# A nanobody against the helical face of an HxlR-family regulator

The surface covered by this nanobody was a helical patch, part hydrophobic and part polar, on an HxlR-family DNA-binding transcriptional regulator from Chitinophaga. All structures and binding outcomes here were computed, and none came from an assay.

Target sequence, possibly one domain of the protein: MQTYERKTPEDLDCGVTVFMKVLGAKWKPCIVDLINRGYKRPSEIHKQLIAATPRVVDMQLKELESYGIVCKKVHKGFPLHVDYSLTDMGKSLLPVIVSMDQWGAAYSGKVKKVSSGRQAASCMVSTTE

Starting nanobody: DVQLVESGGGLVQAGGSLRVSCAASGRTDNTITMGWFRQAPGKEREFVAAIILILGSTYYADSVKGRFTISRDSAKNTVYLQMNSLKPEDTAVYYCAASKTLFLKGLRRPGGYDYWGQGTQVTVSS

Predicted complex (target, then binder):
């Protein structure tokens, strides 16, 4: 017996669909990387992600917070500032992101031949001398 | 801050084996990659091997593939480089390095690593 499969936009019973909803935006893996590396403040993250507008980065930070991947701590001193850190749920994404990057590195030559675009260097380790 | 201390270097005859160790201390909980580099006199520091700590994946320079094995003991925060079938051209100071970056770009370059040990001398006599 076959039912018609046209549905509303997302099937949240599918783990891959859930994962893509949480982490499937362009800068989210880079934001998680930067927070893991110790960049806690939005301004620090913005400086590292040169190709992304601050508004897009802040939107993706808020999404990560809403899904419980990062938590925000407001420091009430002078000046007032906000620090982000990874939650335990957020830390559980680290092996997944590393695996995604490992796959991408292995097939990057093939992908580059199809595409002229590439990710901004701000997500990547320094290549200085 | 991560501190790295290498040990186990020494003199060994060609064809022999040697194991070097790197003990990590400090804030190691978010360290993603540890690796080994080496520097022979008059040469630039070159990649030898790396291990992705959270996945266990390993990477080797072509010149050491099949002869060297990188491994870890997570209970001791220690990474090892087992070097077999040693050749005189393996003579170098061996450096341990660590990175907190999630991405493999720069894995094979010194610039991809944030923390370095002082080095341990490995000498292979002919």
């Amino acid at each position: 017996m076959q039912t018609y499969e046209r549905k509303t936009p997302e099937d949240l019973d599918c783990g891959v669909t859930v994962f893509m909803k949480v982490l499937g935006a362009k800068w989210k893996p880079c934001i998680v990387d930067l927070i893991n590396r110790g960049y806690k403040r939005p301004s620090e993250i913005h400086k590292q992600l040169i190709a992304a507008t601050p508004r897009v980065v802040d939107m993706q930070l808020k999404e990560l917070e809403s899904y419980g991947i990062v938590c925000k701590k407001v420091h009430k001193g002078f000046p007032l500032h906000v620090d982000y850190s990874l939650t335990d749920m957020g830390k559980s994404l680290l092996p997944v992101i590393v695996s995604m990057d490992q796959w991408g590195a292995a097939y990057s030559g093939k992908v580059k031949k199809v595409s002229s675009g590439r990710q901004a260097a701000s997500c990547m380790v320094s290549t200085t001398e | 801050d991560v501190q790295l201390v290498e040990s186990g270097g020494g003199l060994v005859q060609a064809g022999g084996s040697l194991r070097v160790s790197c003990a990590a201390s400090g804030r190691t909980d978010n360290t993603i990659t540890m690796g080994w580099f080496r520097q022979a006199p008059g040469k630039e520091r070159e990649f030898v091997a790396a291990i992705i700590l959270i996945l266990g994946s390993t990477y080797y320079a072509d010149s050491v593939k099949g002869r060297f094995t990188i491994s870890r003991d997570s209970a001791k925060n220690t990474v090892y480089l087992q070097m077999n079938s040693l050749k005189p051209e393996d003579t170098a100071v061996y450096y341990c390095a660590a990175s907190k970056t999630l991405f493999l770009k720069g894995l094979r370059r010194p610039g991809g690593y944030d923390y370095w040990g002082q080095g341990t001398q490995v000498t292979v006599s002919s």

Residues were numbered sequentially along each chain, without an antibody numbering scheme. The patch took in target residues from P29 to R37 and from L94 to Q102. The binder's CDR1 met target N36, CDR2 lay over L94, P95, V98 and Q102, and CDR3 spanned both stretches. Each mutant was built from and compared with the parent sequence, meaning the best design up to that point.

## CDR3 and its neighbours around target D33

Per the model, binding after K100->L moved upward relative to the parent sequence. The binder's lysine in CDR3 had made a backbone hydrogen bond to target N36. Leucine kept that bond and also packed against target R37. It probably suited the aliphatic stem of the arginine while removing a positive charge from beside another. The edit was carried forward.

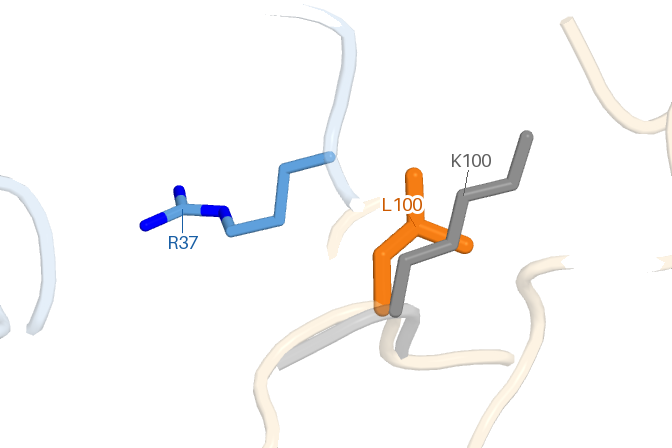
K100->L beside target R37, with the old side chain gray, the new one orange and target residues blue. The close-ups each come from a single predicted structure, whose polar contacts are dashed; the text goes by what most predictions agree on, which may be fewer bonds.

For L102->P, the predicted result was a large loss of binding. Binder L102 had rested against target D33, L94, I97 and V98, with a backbone hydrogen bond to D33. The mutant could not be placed reliably on the target. Proline has no amide hydrogen, restricts the backbone and lacks leucine's reach, any of which could have mattered.

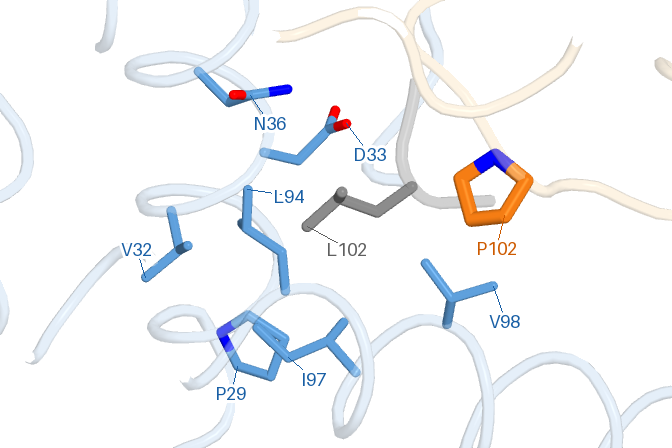
L102->P, overlaid on the earlier design's pose, among target D33, L94, I97 and V98.

With S57->T and F103->H together, predicted binding suffered badly. Binder S57 in CDR2 had hydrogen-bonded to target Q102, while F103 in CDR3 had packed against target P29, C30, D33, I97, D101 and C123. No dependable binding arrangement emerged. Threonine retains a hydroxyl, so the smaller, more polar ring at 103 was the likelier cause, but this pair could not establish that.

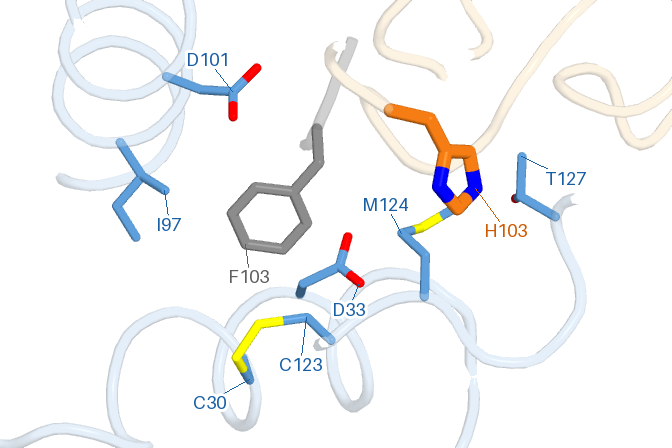
F103->H, overlaid on the earlier design's pose, near target C30, D33, I97 and D101.

Given L100->S and K105->W, the binder was expected to bind far worse, and its position on the target became uncertain. Serine was probably too short to reproduce binder L100's packing on target R37. Binder K105 had only grazed target E129, but tryptophan removed its charge and added considerable bulk. Either edit could have been responsible.

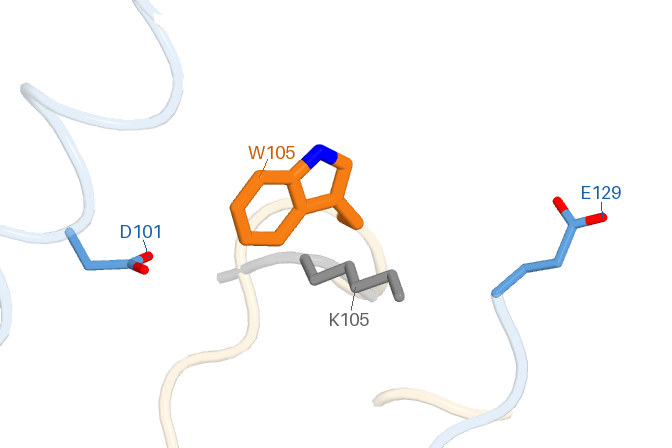
K105->W, overlaid on the earlier design's pose, near target D101 and E129.

With T101->L and G112->S in place, the binder fell far below the parent sequence in modelled binding. Binder T101 had hydrogen-bonded to target D33, and G112 had merely brushed target T127. The new complex was too uncertain to read. Leucine may have crowded the aspartate, or replacing the glycine may have strained CDR3.

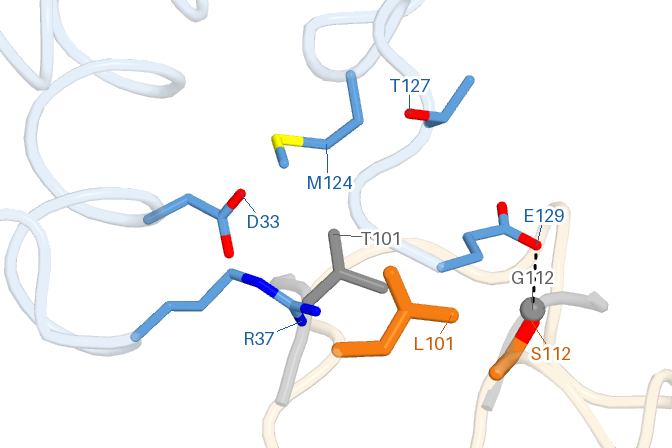
T101->L and G112->S, with target D33, R37 and T127.

Computed binding after L102->Y moved sharply downward. The leucine's contacts with target D33, L94, I97 and V98 gave way to no trustworthy arrangement. Tyrosine can make the same backbone bond as leucine, so its long, rigid, hydroxyl-tipped side chain was the probable difficulty. Alongside the proline result, this suggested a site closely fitted to leucine.

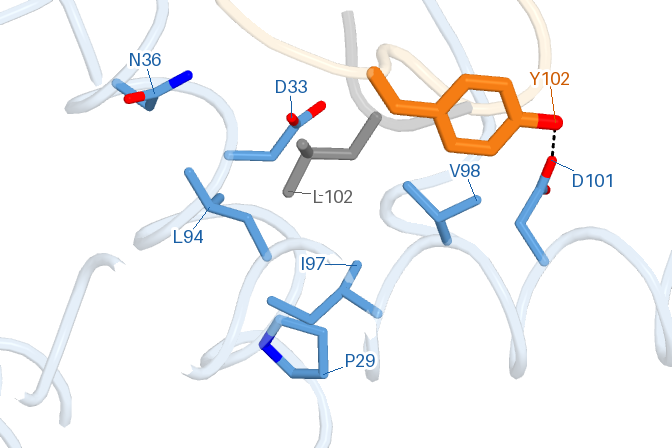
L102->Y among target D33, L94, I97 and V98.

The mutant combining N30->I and F103->H showed a large predicted loss against the parent sequence. Binder N30 in CDR1 had been hydrogen-bonded to target N36 through both its backbone and its side chain, and isoleucine cannot supply the latter bond. Histidine again replaced the phenyl ring beside target C30 and I97. With no reliable complex, their effects could not be separated.

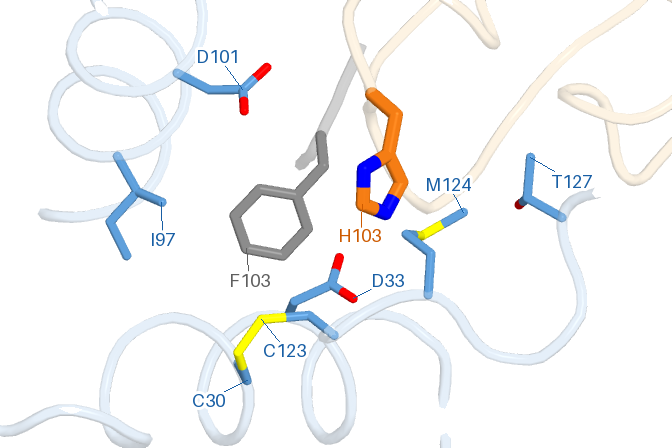
F103->H, overlaid on the earlier design's pose, beside target C30, I97, D101 and C123.

Under I52->L and F103->L, modelled binding suffered heavily, and the binder found no convincing placement. Binder I52 in CDR2 had made only marginal contact with target V98, whereas F103 had packed broadly between target P29 and D101. Leucine kept position 103 hydrophobic but gave up the flat ring. Shape may therefore have mattered there, although the edit at 52 could also have disturbed CDR2.

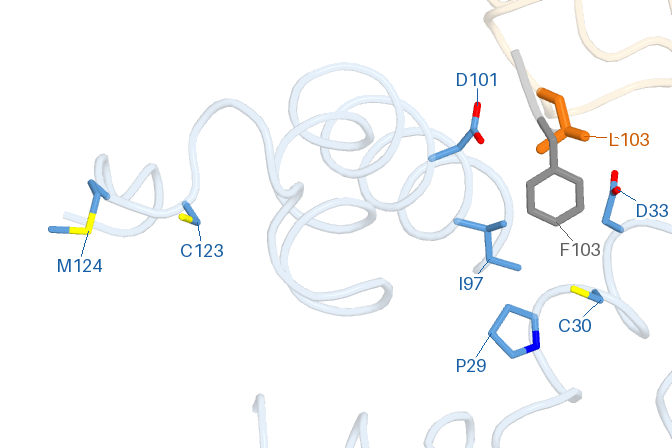
F103->L among target P29, C30, D33, I97 and D101.

Given Y59->R and T101->G, the binder was predicted to bind the target better. Arginine at binder position 59 in CDR2 preserved the tyrosine's hydrogen bond to target Q102. Glycine gave up the threonine's bond to target D33 and only skimmed D33 and R37. Elsewhere, binder D29 gained a salt bridge to target K91. A roomier, more flexible CDR3 may have let the binder settle differently, but neither edit was tested alone. Both were carried forward.

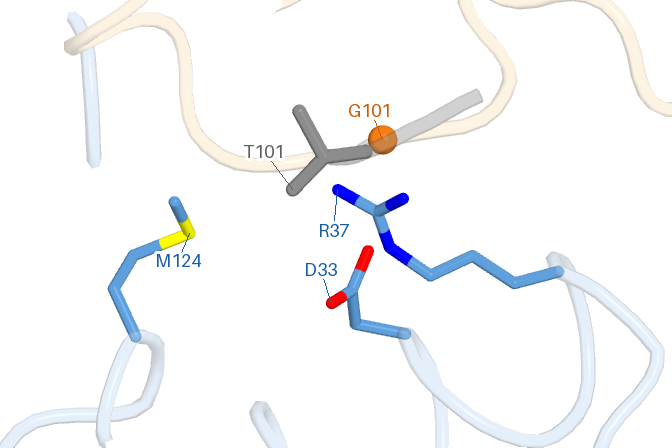
T101->G near target D33 and R37.

With G101->L and R109->E, the binder was computed to underperform the new parent sequence by a wide margin, with no credible docking position. Binder G101 had lain close to target D33 and R37, where leucine may again have been too bulky. Binder R109 had lightly touched target E129, so reversing its charge could also have introduced repulsion.

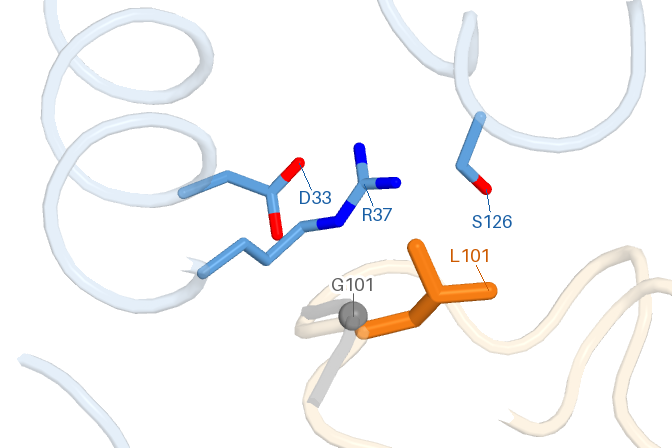
G101->L near target D33, R37 and S126.

## CDR2 over target L94, P95 and V98

Per the model, binding after I54->W and L55->F dropped steeply. Binder I54 had packed on target L94, P95 and V98, and tryptophan lost V98. Phenylalanine kept binder L55's contacts with target P95 and V98 and added S99. Further away, binder R59 lost its bond to target Q102, F103 left target P29, and L104 left target V98. The larger rings appeared to shift the binder, at a cost beyond CDR2.

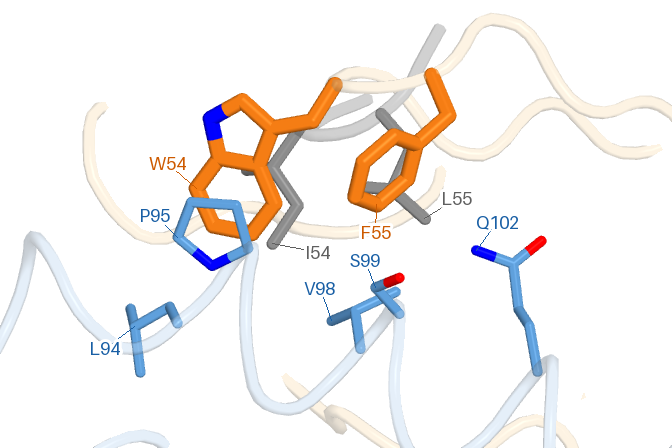
I54->W and L55->F over target L94, P95, V98 and S99.

## The CDR3 aromatic site and the base of CDR1

For F103->H alone, the predicted result was a large loss, with no well-defined complex. The binder's phenylalanine had packed against target P29, C30, I97 and C123, as well as D33 and D101. Histidine's polar ring was evidently a poor substitute, despite those nearby acids. This edit could have sufficed to explain both earlier losses that included it.

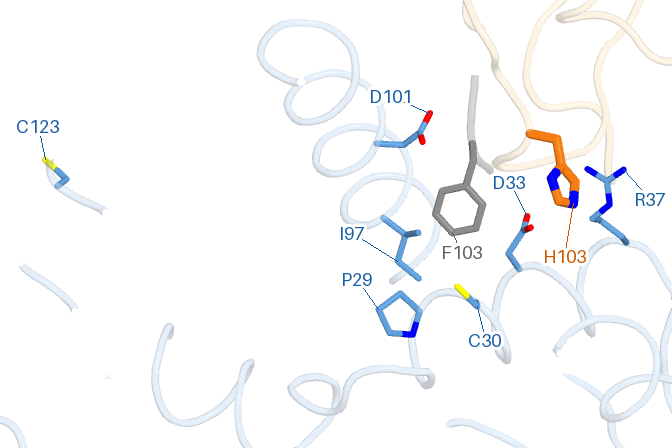
F103->H among target P29, C30, D33, I97, D101 and C123.

With M34->I, predicted binding was essentially unaffected. Neither side chain at this binder position in CDR1 made a persistent contact with the target, consistent with a tolerated hydrophobic swap away from the interface. The parent sequence was retained.

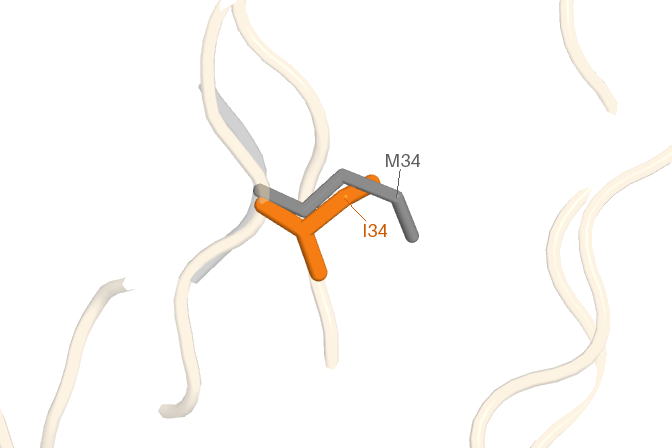
M34->I, with no target residue close enough to be drawn.

## The rim at target R37, K91 and Q102

Given D29->Y and L100->A, the binder was expected to bind much worse. Tyrosine abolished binder D29's salt bridge to target K91 and found no lasting contact in return. Alanine lost binder L100's packing on target R37 and its backbone bond to N36, leaving only glancing contact with those residues and D33. Both changes plausibly contributed.

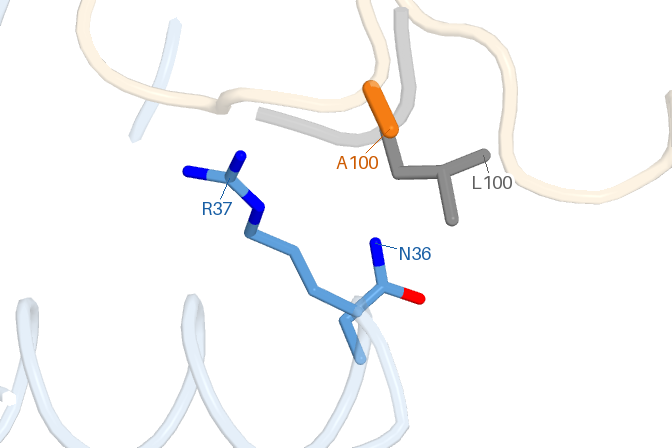
L100->A beside target N36 and R37.

With L100->K and F103->N in place, the binder lagged far behind the parent sequence in the model and could not be positioned with confidence. Restoring lysine beside target R37 reversed an earlier predicted gain. Asparagine put a small polar group where the binder's phenyl ring had met target P29, C30 and I97. Since the starting design had docked with lysine, asparagine was probably the greater problem.

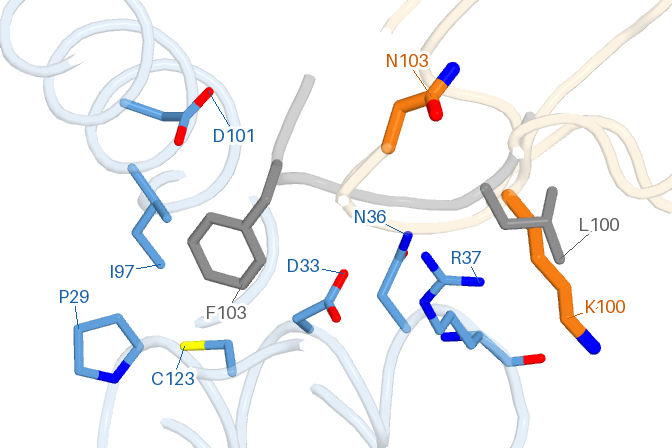
L100->K and F103->N, overlaid on the earlier design's pose, near target D33, N36, R37 and I97.

Computed binding after I52->M and R59->P fell sharply. Methionine, like binder I52, only brushed target V98 and Q102, while proline lost binder R59's hydrogen bond to Q102. Binder I54 also lost target V98, L55 lost P95, and L102 lost V32. Such scattered changes suggested that proline had distorted the strand supporting CDR2, though methionine could not be excluded.

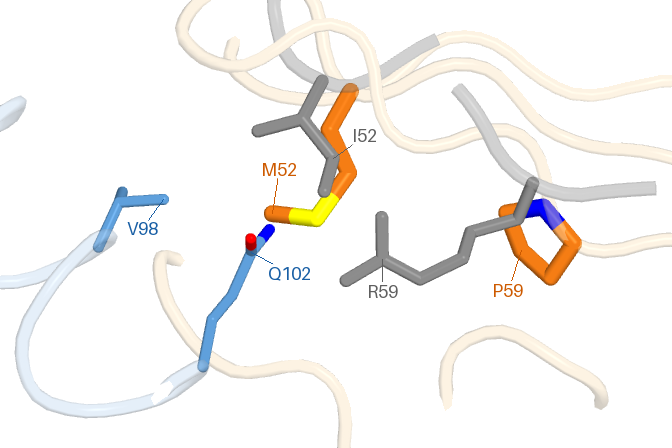
I52->M and R59->P near target V98 and Q102.

## The bases of CDR1 and CDR3

For M34->I with S99->R, the predicted result was a gain over the parent sequence, and both edits were kept. Neither binder position held a steady target contact before or after. Binder R59 even lost its bond to target Q102, while L102 and L104 lost packing on target V32 and V98, respectively. The contacts did not explain the gain. Because M34->I alone had been neutral, it pointed to S99->R in CDR3, by itself or in combination.

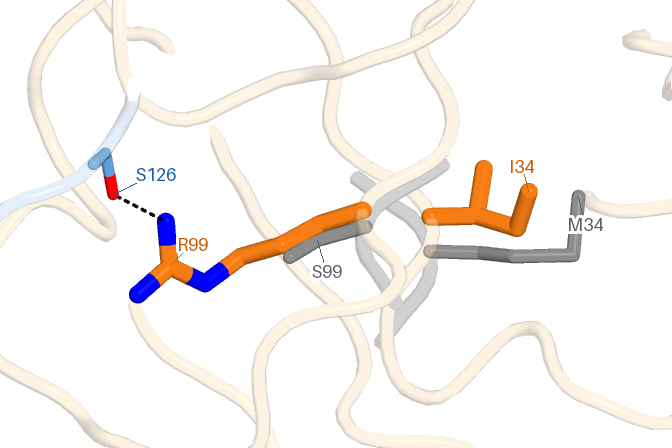
S99->R and M34->I, with target S126.

## What the target favored

The best design carried M34->I, Y59->R, S99->R, K100->L and T101->G. It was predicted to bind far better than the starting nanobody, with moderate confidence in the modelled interface.

Final sequence: DVQLVESGGGLVQAGGSLRVSCAASGRTDNTITIGWFRQAPGKEREFVAAIILILGSTRYADSVKGRFTISRDSAKNTVYLQMNSLKPEDTAVYYCAARLGLFLKGLRRPGGYDYWGQGTQVTVSS

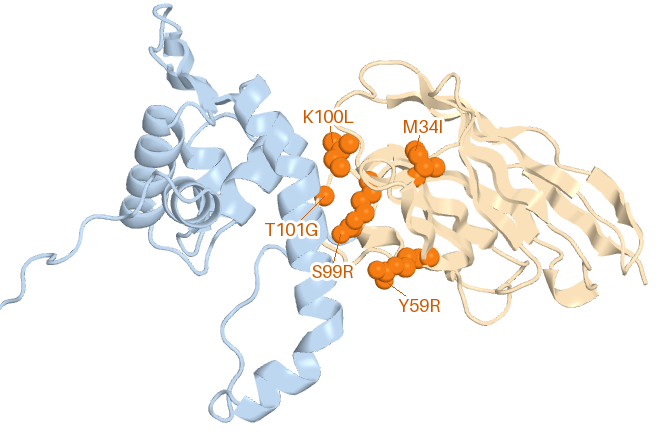
The final complex, with the target pale blue, the binder pale orange and side chains that differ from the start as orange spheres.

The predictions favored a hydrophobic CDR3 core, with leucine at binder position 102 against target L94, I97 and V98, and phenylalanine at 103 against target C30, D33, I97 and D101. Single edits supported both choices. Leucine was also preferred to lysine at binder position 100, against target R37. Backbone hydrogen bonds from binder L100, L102 and L104 to target N36, D33 and D101, respectively, framed this core, and binder N30 added bonds to target N36.

Evidence from paired edits was less certain. It favored the aliphatic binder residues I54 and L55 over target P95 and V98, glycine at binder position 101, and arginines at 59 and 99. Side-chain hydrogen bonds from binder positions 59 and 101 appeared dispensable.

The predictions argued most directly against proline or tyrosine at binder position 102 and histidine at 103. More tentatively, they discouraged leucine or asparagine at 103, short side chains at 100, leucine at 101, proline at 59, and large aromatic rings at 54 and 55 together.